Designing a minibinder against a thioredoxin domain

A shallow protein surface poses a chemical problem: a binder must displace water from hydrophobic side chains without stranding polar groups or burying unpaired charges. This site, on a thioredoxin domain-containing protein from Obtectomera, mixed hydrophobic residues, exposed loop backbone and charged side chains. All structures and outcomes here were computed, and none came from an assay.

Target sequence: MCSALCHGLKSPARRLANLRVKNISTSIVHNETILVKNNDEFVNKVINNDKAVIVNFHAEWCEPCKILTPKLKELIEPHNNLDLAIVDVEENADLVHTFEVKAVPAVIAIRNGLVVDKFIGLVDTDMINNLIDRMSGKKKDDA

Starting binder, 70 residues: EEYYYALGDSRRVYVPAGNRHATIKFRVGDRERTVDFELLPPPDEDERAEIIFAFDENGDVEVLVRYLDD

The two are predicted to dock like this:
Amino acid sequence: MCSALCHGLKSPARRLANLRVKNISTSIVHNETILVKNNDEFVNKVINNDKAVIVNFHAEWCEPCKILTPKLKELIEPHNNLDLAIVDVEENADLVHTFEVKAVPAVIAIRNGLVVDKFIGLVDTDMINNLIDRMSGKKKDDA
Amino acid sequence: EEYYYALGDSRRVYVPAGNRHATIKFRVGDRERTVDFELLPPPDEDERAEIIFAFDENGDVEVLVRYLDD
């Protein structure tokens, strides 16, 4: 009885080969996606960061977040003078309270430890690009 | 629904129990924009939510949510 079931497991190795194809060759860029786990990490990696940081508050139950967060990663990736920080509202109640976040997704832009912009909700791509352009600092006096 | 923007403008939205998803359509000048979000659970399930639209100095729209107590 048992032996026949064991023969049904034929191609585990082939499935792993498919996983390797898409795996780890992701681009390596100067910017980093910061997964904020607590308030201390937020202070050390976001407030005390020399780069401008785009902070995205999100939750797993948030359907619009499933669209915004990947879009932020994609739009920020080519900007080596910006970092993206991800804050899960279920794991960071202190930050939710501090920034008075009452809806997700929420985006807060921080430069030199100061909030310089924020918006709530899944907004148009041009609004996101406008934020990124302002925070990147490349449009003016970058010389 | 369509909104025009000034600092401090608001529109009240009653948030029924269990339904926290909101899609807001608004106009900035001659452009239409859509904002899609989900409210965090209110401290009191009977509280209404007010959504405040503000036009910042960069021409972007800020959406603020607060809970109201009658």

Initially, binder strand 4 ran along the target's loops, forming backbone hydrogen bonds with target Val104 and Leu122, while strand 6 touched target Lys102, Ile120 and Met127. Each round tested swaps in the binder against the best design so far, called the baseline.

1. My read on Glu38Ser + Leu40Met was probably no real difference in predicted affinity, so the baseline stayed. Ser38, on strand 4, kept the backbone bond to target Val104 but traded Cys62, Glu63 and Pro64 for Trp61. In the following loop, Met40 retained most of leucine's contacts, including target Trp61 and Ala103, suggesting that another flexible hydrophobic side chain could fit.

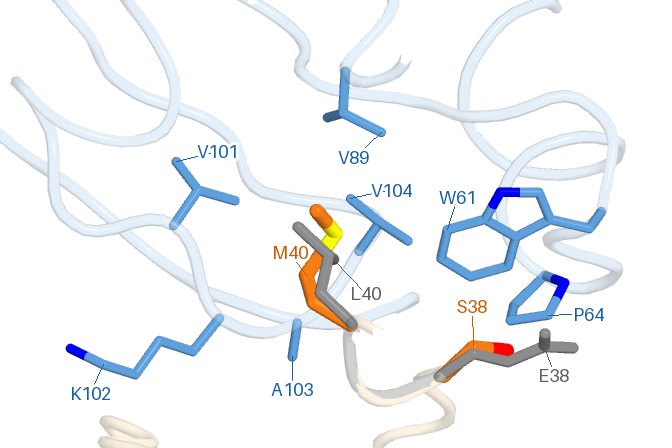
Leu40Met and Glu38Ser near target Trp61, Pro64 and Val104, with old side chains gray, new ones orange and target residues blue. The close-ups each come from a single predicted structure, whose polar contacts are dashed; some don't hold up in repeat predictions, and the text doesn't count them.

2. The Glu38Val + Asp56Asn + Val61Pro variant gained predicted affinity and became the baseline. Val38 gave up a hydrogen bond to target Glu63 but added Trp61 to its Cys62 and Pro64 contacts, plausibly suiting that nonpolar patch. Asn56, on strand 5, found a hydrogen bond to target Asp117. Pro61, on strand 6, reached beyond target Met127 to Phe119, Val123 and the Ile120 backbone. Any of these could have helped.

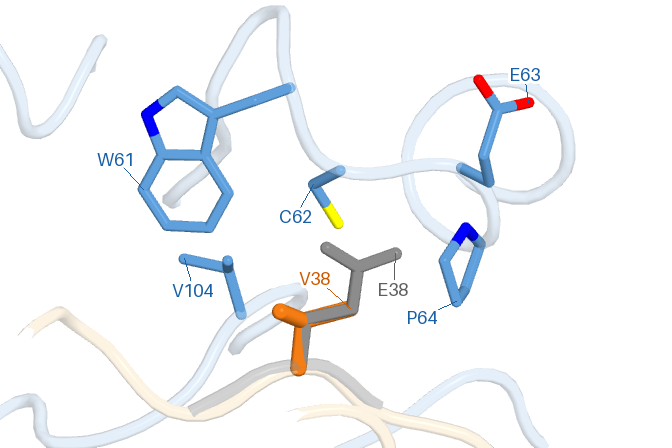
Glu38Val beside target Trp61, Cys62 and Pro64.

3. Leu40Glu + Pro61Leu looked like a far weaker binder in the prediction and was dropped. No reliable binding arrangement emerged. Leu40 had nestled among target Trp61, Val89, Ala103 and Val104, where a carboxylate would probably shed water without compensation, though losing Pro61 may also have mattered.

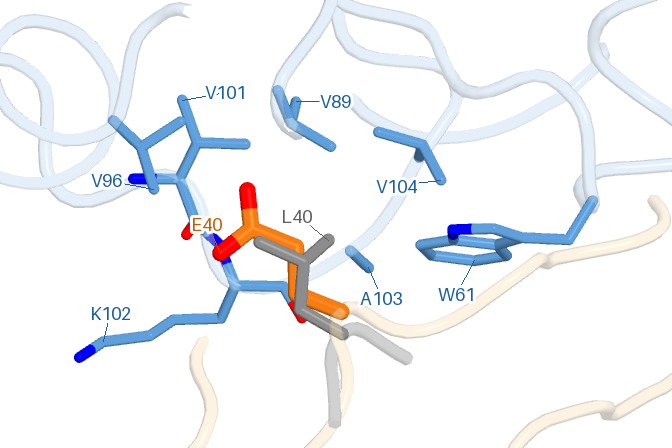
Leu40Glu, overlaid on the earlier pose, among target Trp61, Val89 and Val104.

4. For Arg20Tyr + Glu62Tyr + Val65Leu, I read the prediction as essentially unchanged, and the baseline stood. Neither tyrosine held a contact, where the old residues had only grazed the target. Leu65, on strand 6, extended from target Lys102 to Ala103 and Ile120, but contacts with Asp117 disappeared elsewhere, perhaps offsetting this.

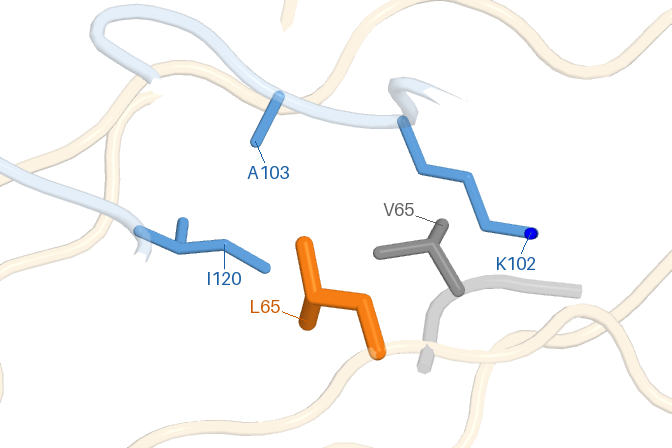
Val65Leu beside target Lys102, Ala103 and Ile120.

5. The Phe37Tyr + Val65Ile variant lost predicted affinity and was set aside. Tyr37, on strand 4, still touched target Ala103 and Ile120, and Ile65 added a hydrogen bond to target Lys102. The contacts explained little, although a hydroxyl might sit poorly in the ring's nonpolar surroundings.

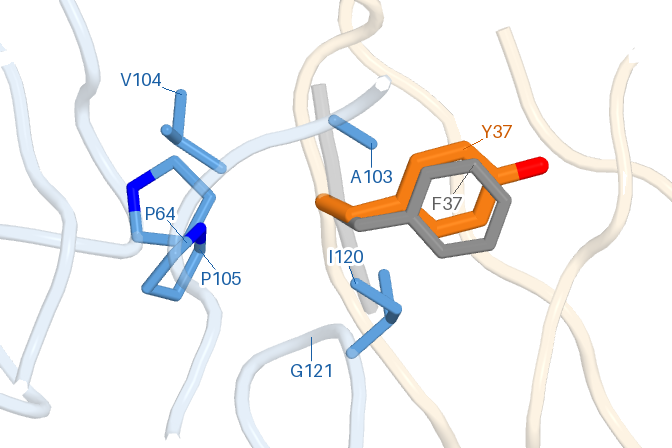
Phe37Tyr near target Ala103, Pro105 and Ile120.

6. Val35Leu + Asp36Glu + Leu40Glu looked far worse than the baseline in modelled binding and was discarded. The complex could not be placed reliably. Val35 had rested on target Gly121 and Val123, with Asp36 bonded to the Leu122 backbone. Longer side chains might have disturbed that fit, but the recurring charge at binder position 40 was also suspect.

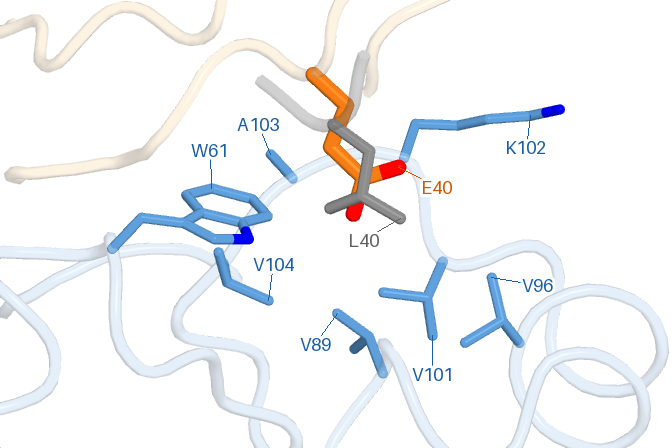
Leu40Glu, superimposed on the earlier pose, near target Trp61, Ala103 and Val104.

7. My read on Pro43Glu + Asp60Asn was a probable gain in predicted affinity, and both were carried forward. Glu43, in a loop, only brushed target His97. On strand 6, Asp60 had paired with target Arg134 but sat near the like-charged Asp117. Asn60 gave up that salt bridge and hydrogen-bonded to Asp117 and the Lys118 backbone, so relief of repulsion was a plausible contributor.

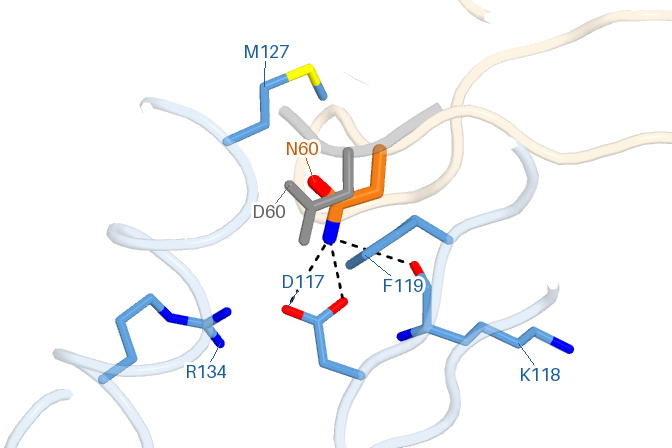
Asp60Asn near target Asp117, Lys118 and Arg134.

8. The Glu43Asp + Asn60Tyr + Val63Ile variant kept its predicted affinity, leaving the baseline in place. Asp43 lost the faint touch on target His97, and Ile63, like valine, met target Ile120. Tyr60 exchanged asparagine's hydrogen bonds for others and spread onto target Met127 and Leu131. Wider contact brought no evident net benefit.

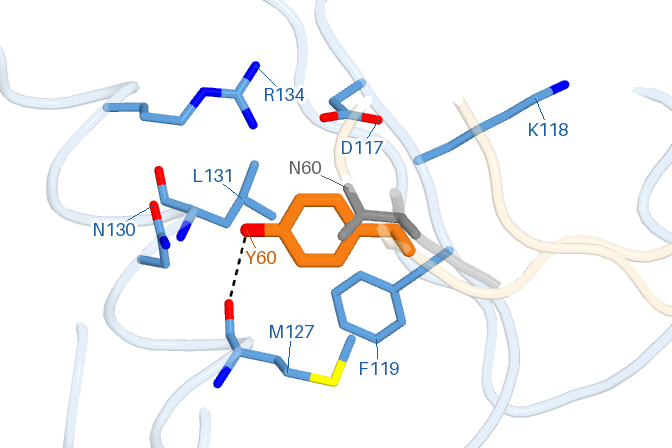
Asn60Tyr among target Asp117, Phe119, Met127 and Leu131.

9. Asp36Phe + Leu40Glu + Asn58Arg looked like a much poorer binder in the model and was not kept. No dependable complex was found. Asp36 had lain against target Pro64, and the loop residue Asn58 had hydrogen-bonded to target Asp117. Both became bulkier, but Glu40 again confounded the reading by putting charge into a hydrophobic pocket.

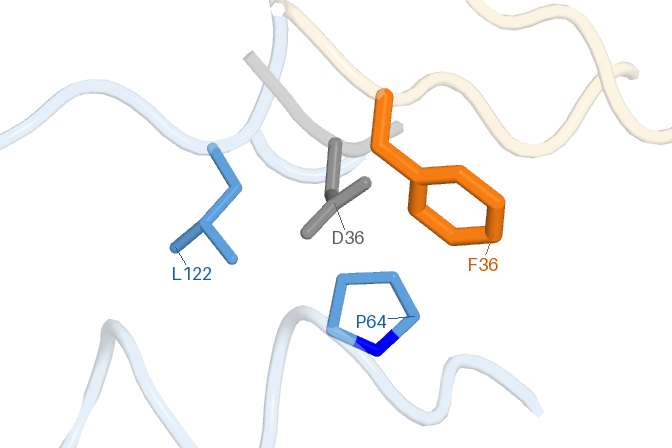
Asp36Phe beside target Pro64 and Leu122.

10. I read Asp36Leu + Phe37His + Pro61Ile as a large predicted loss, and the baseline stayed. The binder's placement became uncertain even with Leu40 intact. Histidine offered a more polar ring where Phe37 had met target Ala103 and Ile120, but the simultaneous changes facing target Pro64 and Met127 prevented assigning blame.

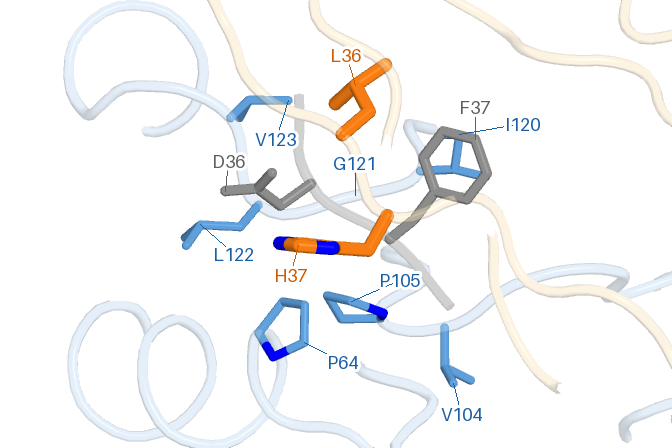
Phe37His and Asp36Leu, laid onto the earlier pose, near target Pro64, Ile120 and Leu122.

11. The Glu1Pro + Ala22Leu + Phe26Tyr variant gained predicted affinity and took over as baseline. Position 1, at the terminus, and position 22, on strand 3, had no steady target contact before or after. Residue 26 still only grazed target Met127. The contacts did not explain the gain.

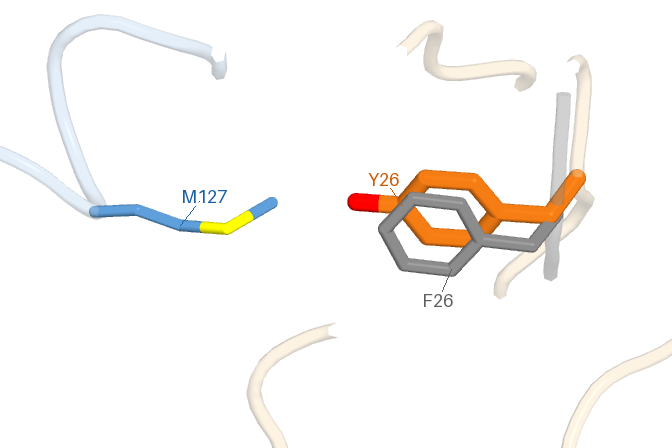
Phe26Tyr near target Met127.

12. Ala6Leu + Ala54Arg + Asp69Pro looked like a far stronger binder in the prediction, and all were adopted. These positions, on strands 1, 5 and 6, made no steady contact with the target in either design. An effect on the binder's own fold was possible, but that remained conjecture.

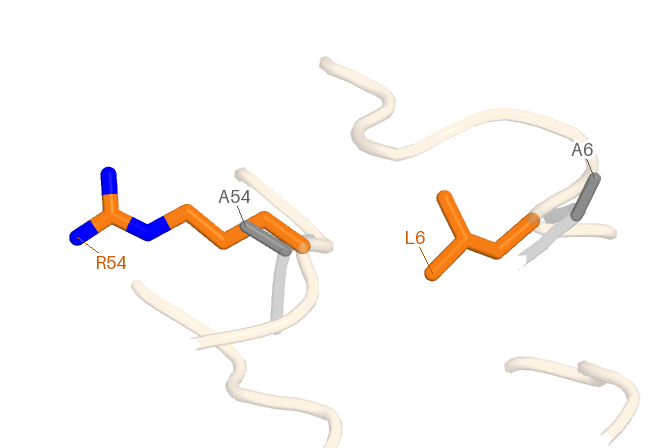
Ala6Leu and Ala54Arg, with the old binder laid onto the new pose and no target residue close enough to draw.

13. My read on Phe37Leu + Glu43Ile + Pro61Ser was a steep fall in predicted affinity, so the baseline held. Leu37 kept target Ala103 but no longer reached Ile120. Ile43 lost the hydrogen bond that Glu43 by then made to target His97. Ser61 scarcely touched target Met127, by then proline's only partner. These losses probably added up.

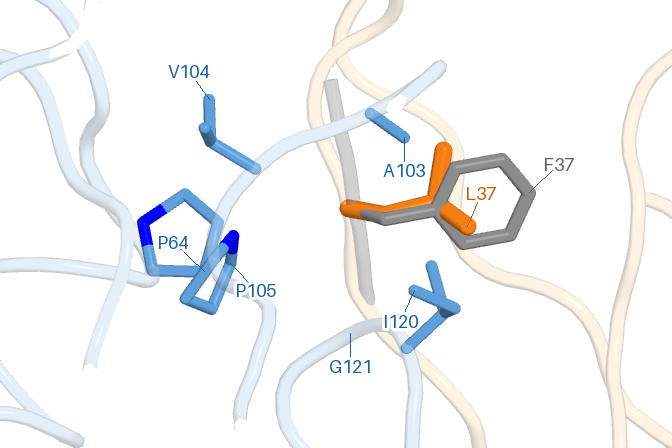
Phe37Leu near target Ala103 and Ile120.

14. The Lys25Leu + Asp36Val variant lost predicted affinity and was dropped. Position 25, on strand 3, stayed clear of the target. Val36 preserved the contact with target Pro64 and the backbone bond to Leu122, although binder Val38 slipped off target Cys62. That small change offered only a partial explanation.

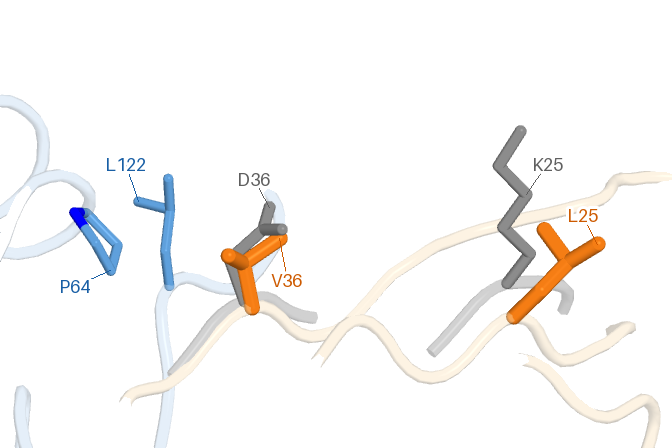
Asp36Val and Lys25Leu, with target Pro64 and Leu122.

15. Arg33Ile + Asn60Ala looked weaker than the baseline in modelled binding and was passed over. Arg33, on strand 4, had formed salt bridges with target Asp124 and Asp126, which isoleucine could not replace. Ala60 lost asparagine's contact with target Met127, and binder Val35 left target Gly121 and Val123. Lost charge pairing was a likely contributor.

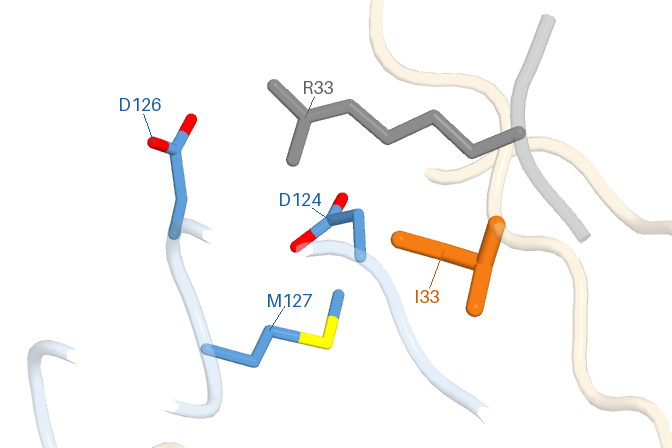
Arg33Ile near target Asp124, Asp126 and Met127.

16. I read Val38Glu + Leu40Pro + Pro61Leu as a severe predicted loss, and none was retained. No trustworthy arrangement emerged. Proline lacks an amide hydrogen and restricts the chain, so it may have disrupted position 40's backbone bond to target Lys102 while filling the pocket poorly. Glu38 had been tolerated initially, but Leu61 remained another suspect.

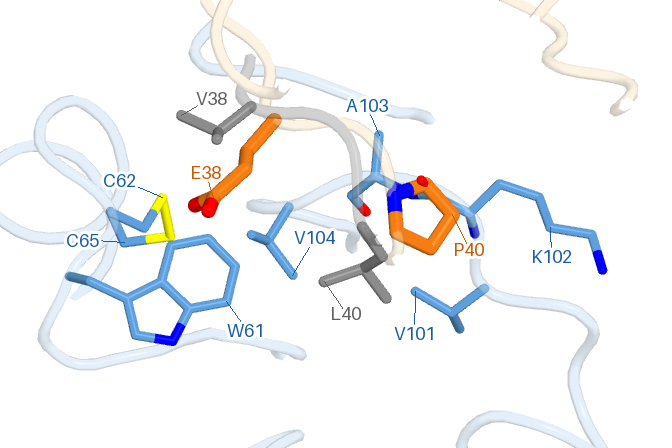
Leu40Pro and Val38Glu, overlaid on the earlier pose, near target Trp61, Cys62 and Lys102.

17. The Leu7Gly + Phe55Leu variant lost predicted affinity, and the baseline stood. Neither position, in a loop and on strand 5 respectively, held a target contact before or after. Binder Val35 lost target Val123 and Asn60 shifted from target Met127 to Asp117, perhaps because smaller side chains loosened the binder's fold.

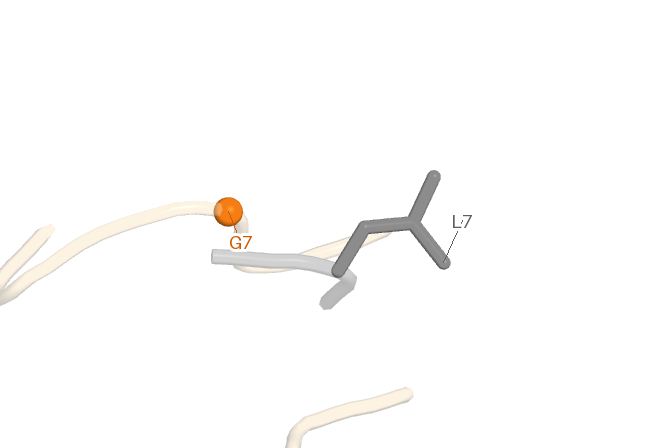
Leu7Gly, with no target residue near enough to show.

18. Val63Tyr + Val65Glu + Tyr67Trp looked like a much weaker binder in the prediction and was discarded. Along strand 6, Tyr63 only skimmed target Ile120, while Glu65 and Trp67 lost target Lys102, with no salt bridge forming. Binder Phe37 and Leu40 also lost contacts, suggesting that added bulk or charge had unseated neighbouring residues.

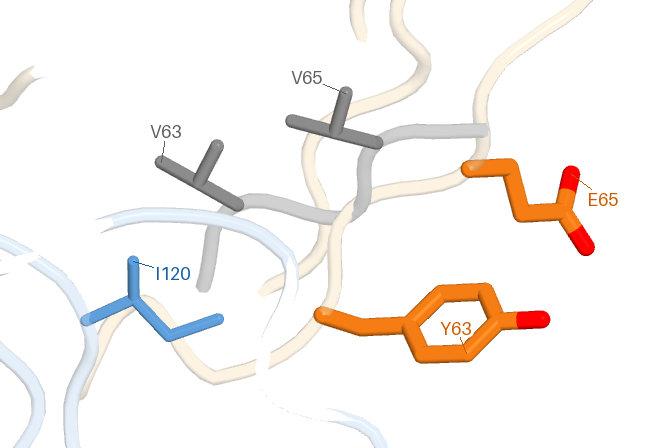
Val63Tyr and Val65Glu near target Ile120, with the old binder laid onto the new pose.

The best design came from round 12 and carried the swaps of rounds 2, 7, 11 and 12. It was predicted to bind far better than the start, with a confidently modelled interface.

Final binder: PEYYYLLGDSRRVYVPAGNRHLTIKYRVGDRERTVDFVLLPPEDEDERAEIIFRFNENGNPEVLVRYLPD

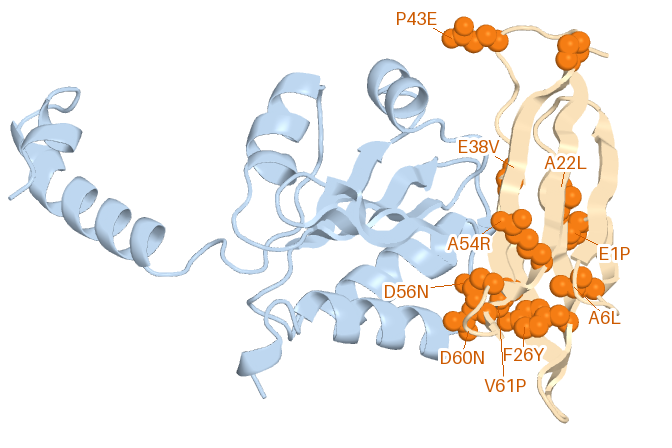
The final complex, with target pale blue, binder pale orange and side chains differing from the start as orange spheres.

For this target, the predictions favored a binder whose positions 36, 38 and 40 bonded to the backbone of target Leu122, Val104 and Lys102. They favored leucine, or perhaps methionine, at 40 beside target Trp61, with Phe37 against target Ala103 and Ile120. Compact Val35 and Val38, Asp36, and Arg33 facing target Asp124 and Asp126 completed strand 4, while Glu43 reached target His97. On strand 6, they favored Asn60 and Pro61 by target Met127, modest aliphatic residues at 63 and 65, and Tyr67 against target Lys102.

The predictions disfavored variants with glutamate or proline at binder position 40, replacements for Asp36, Phe37 or Pro61, removal of Arg33, or added bulk and charge across 63 to 67. Because swaps always came in groups, these preferences remained inferences, and the largest predicted gain came from positions with no steady target contact.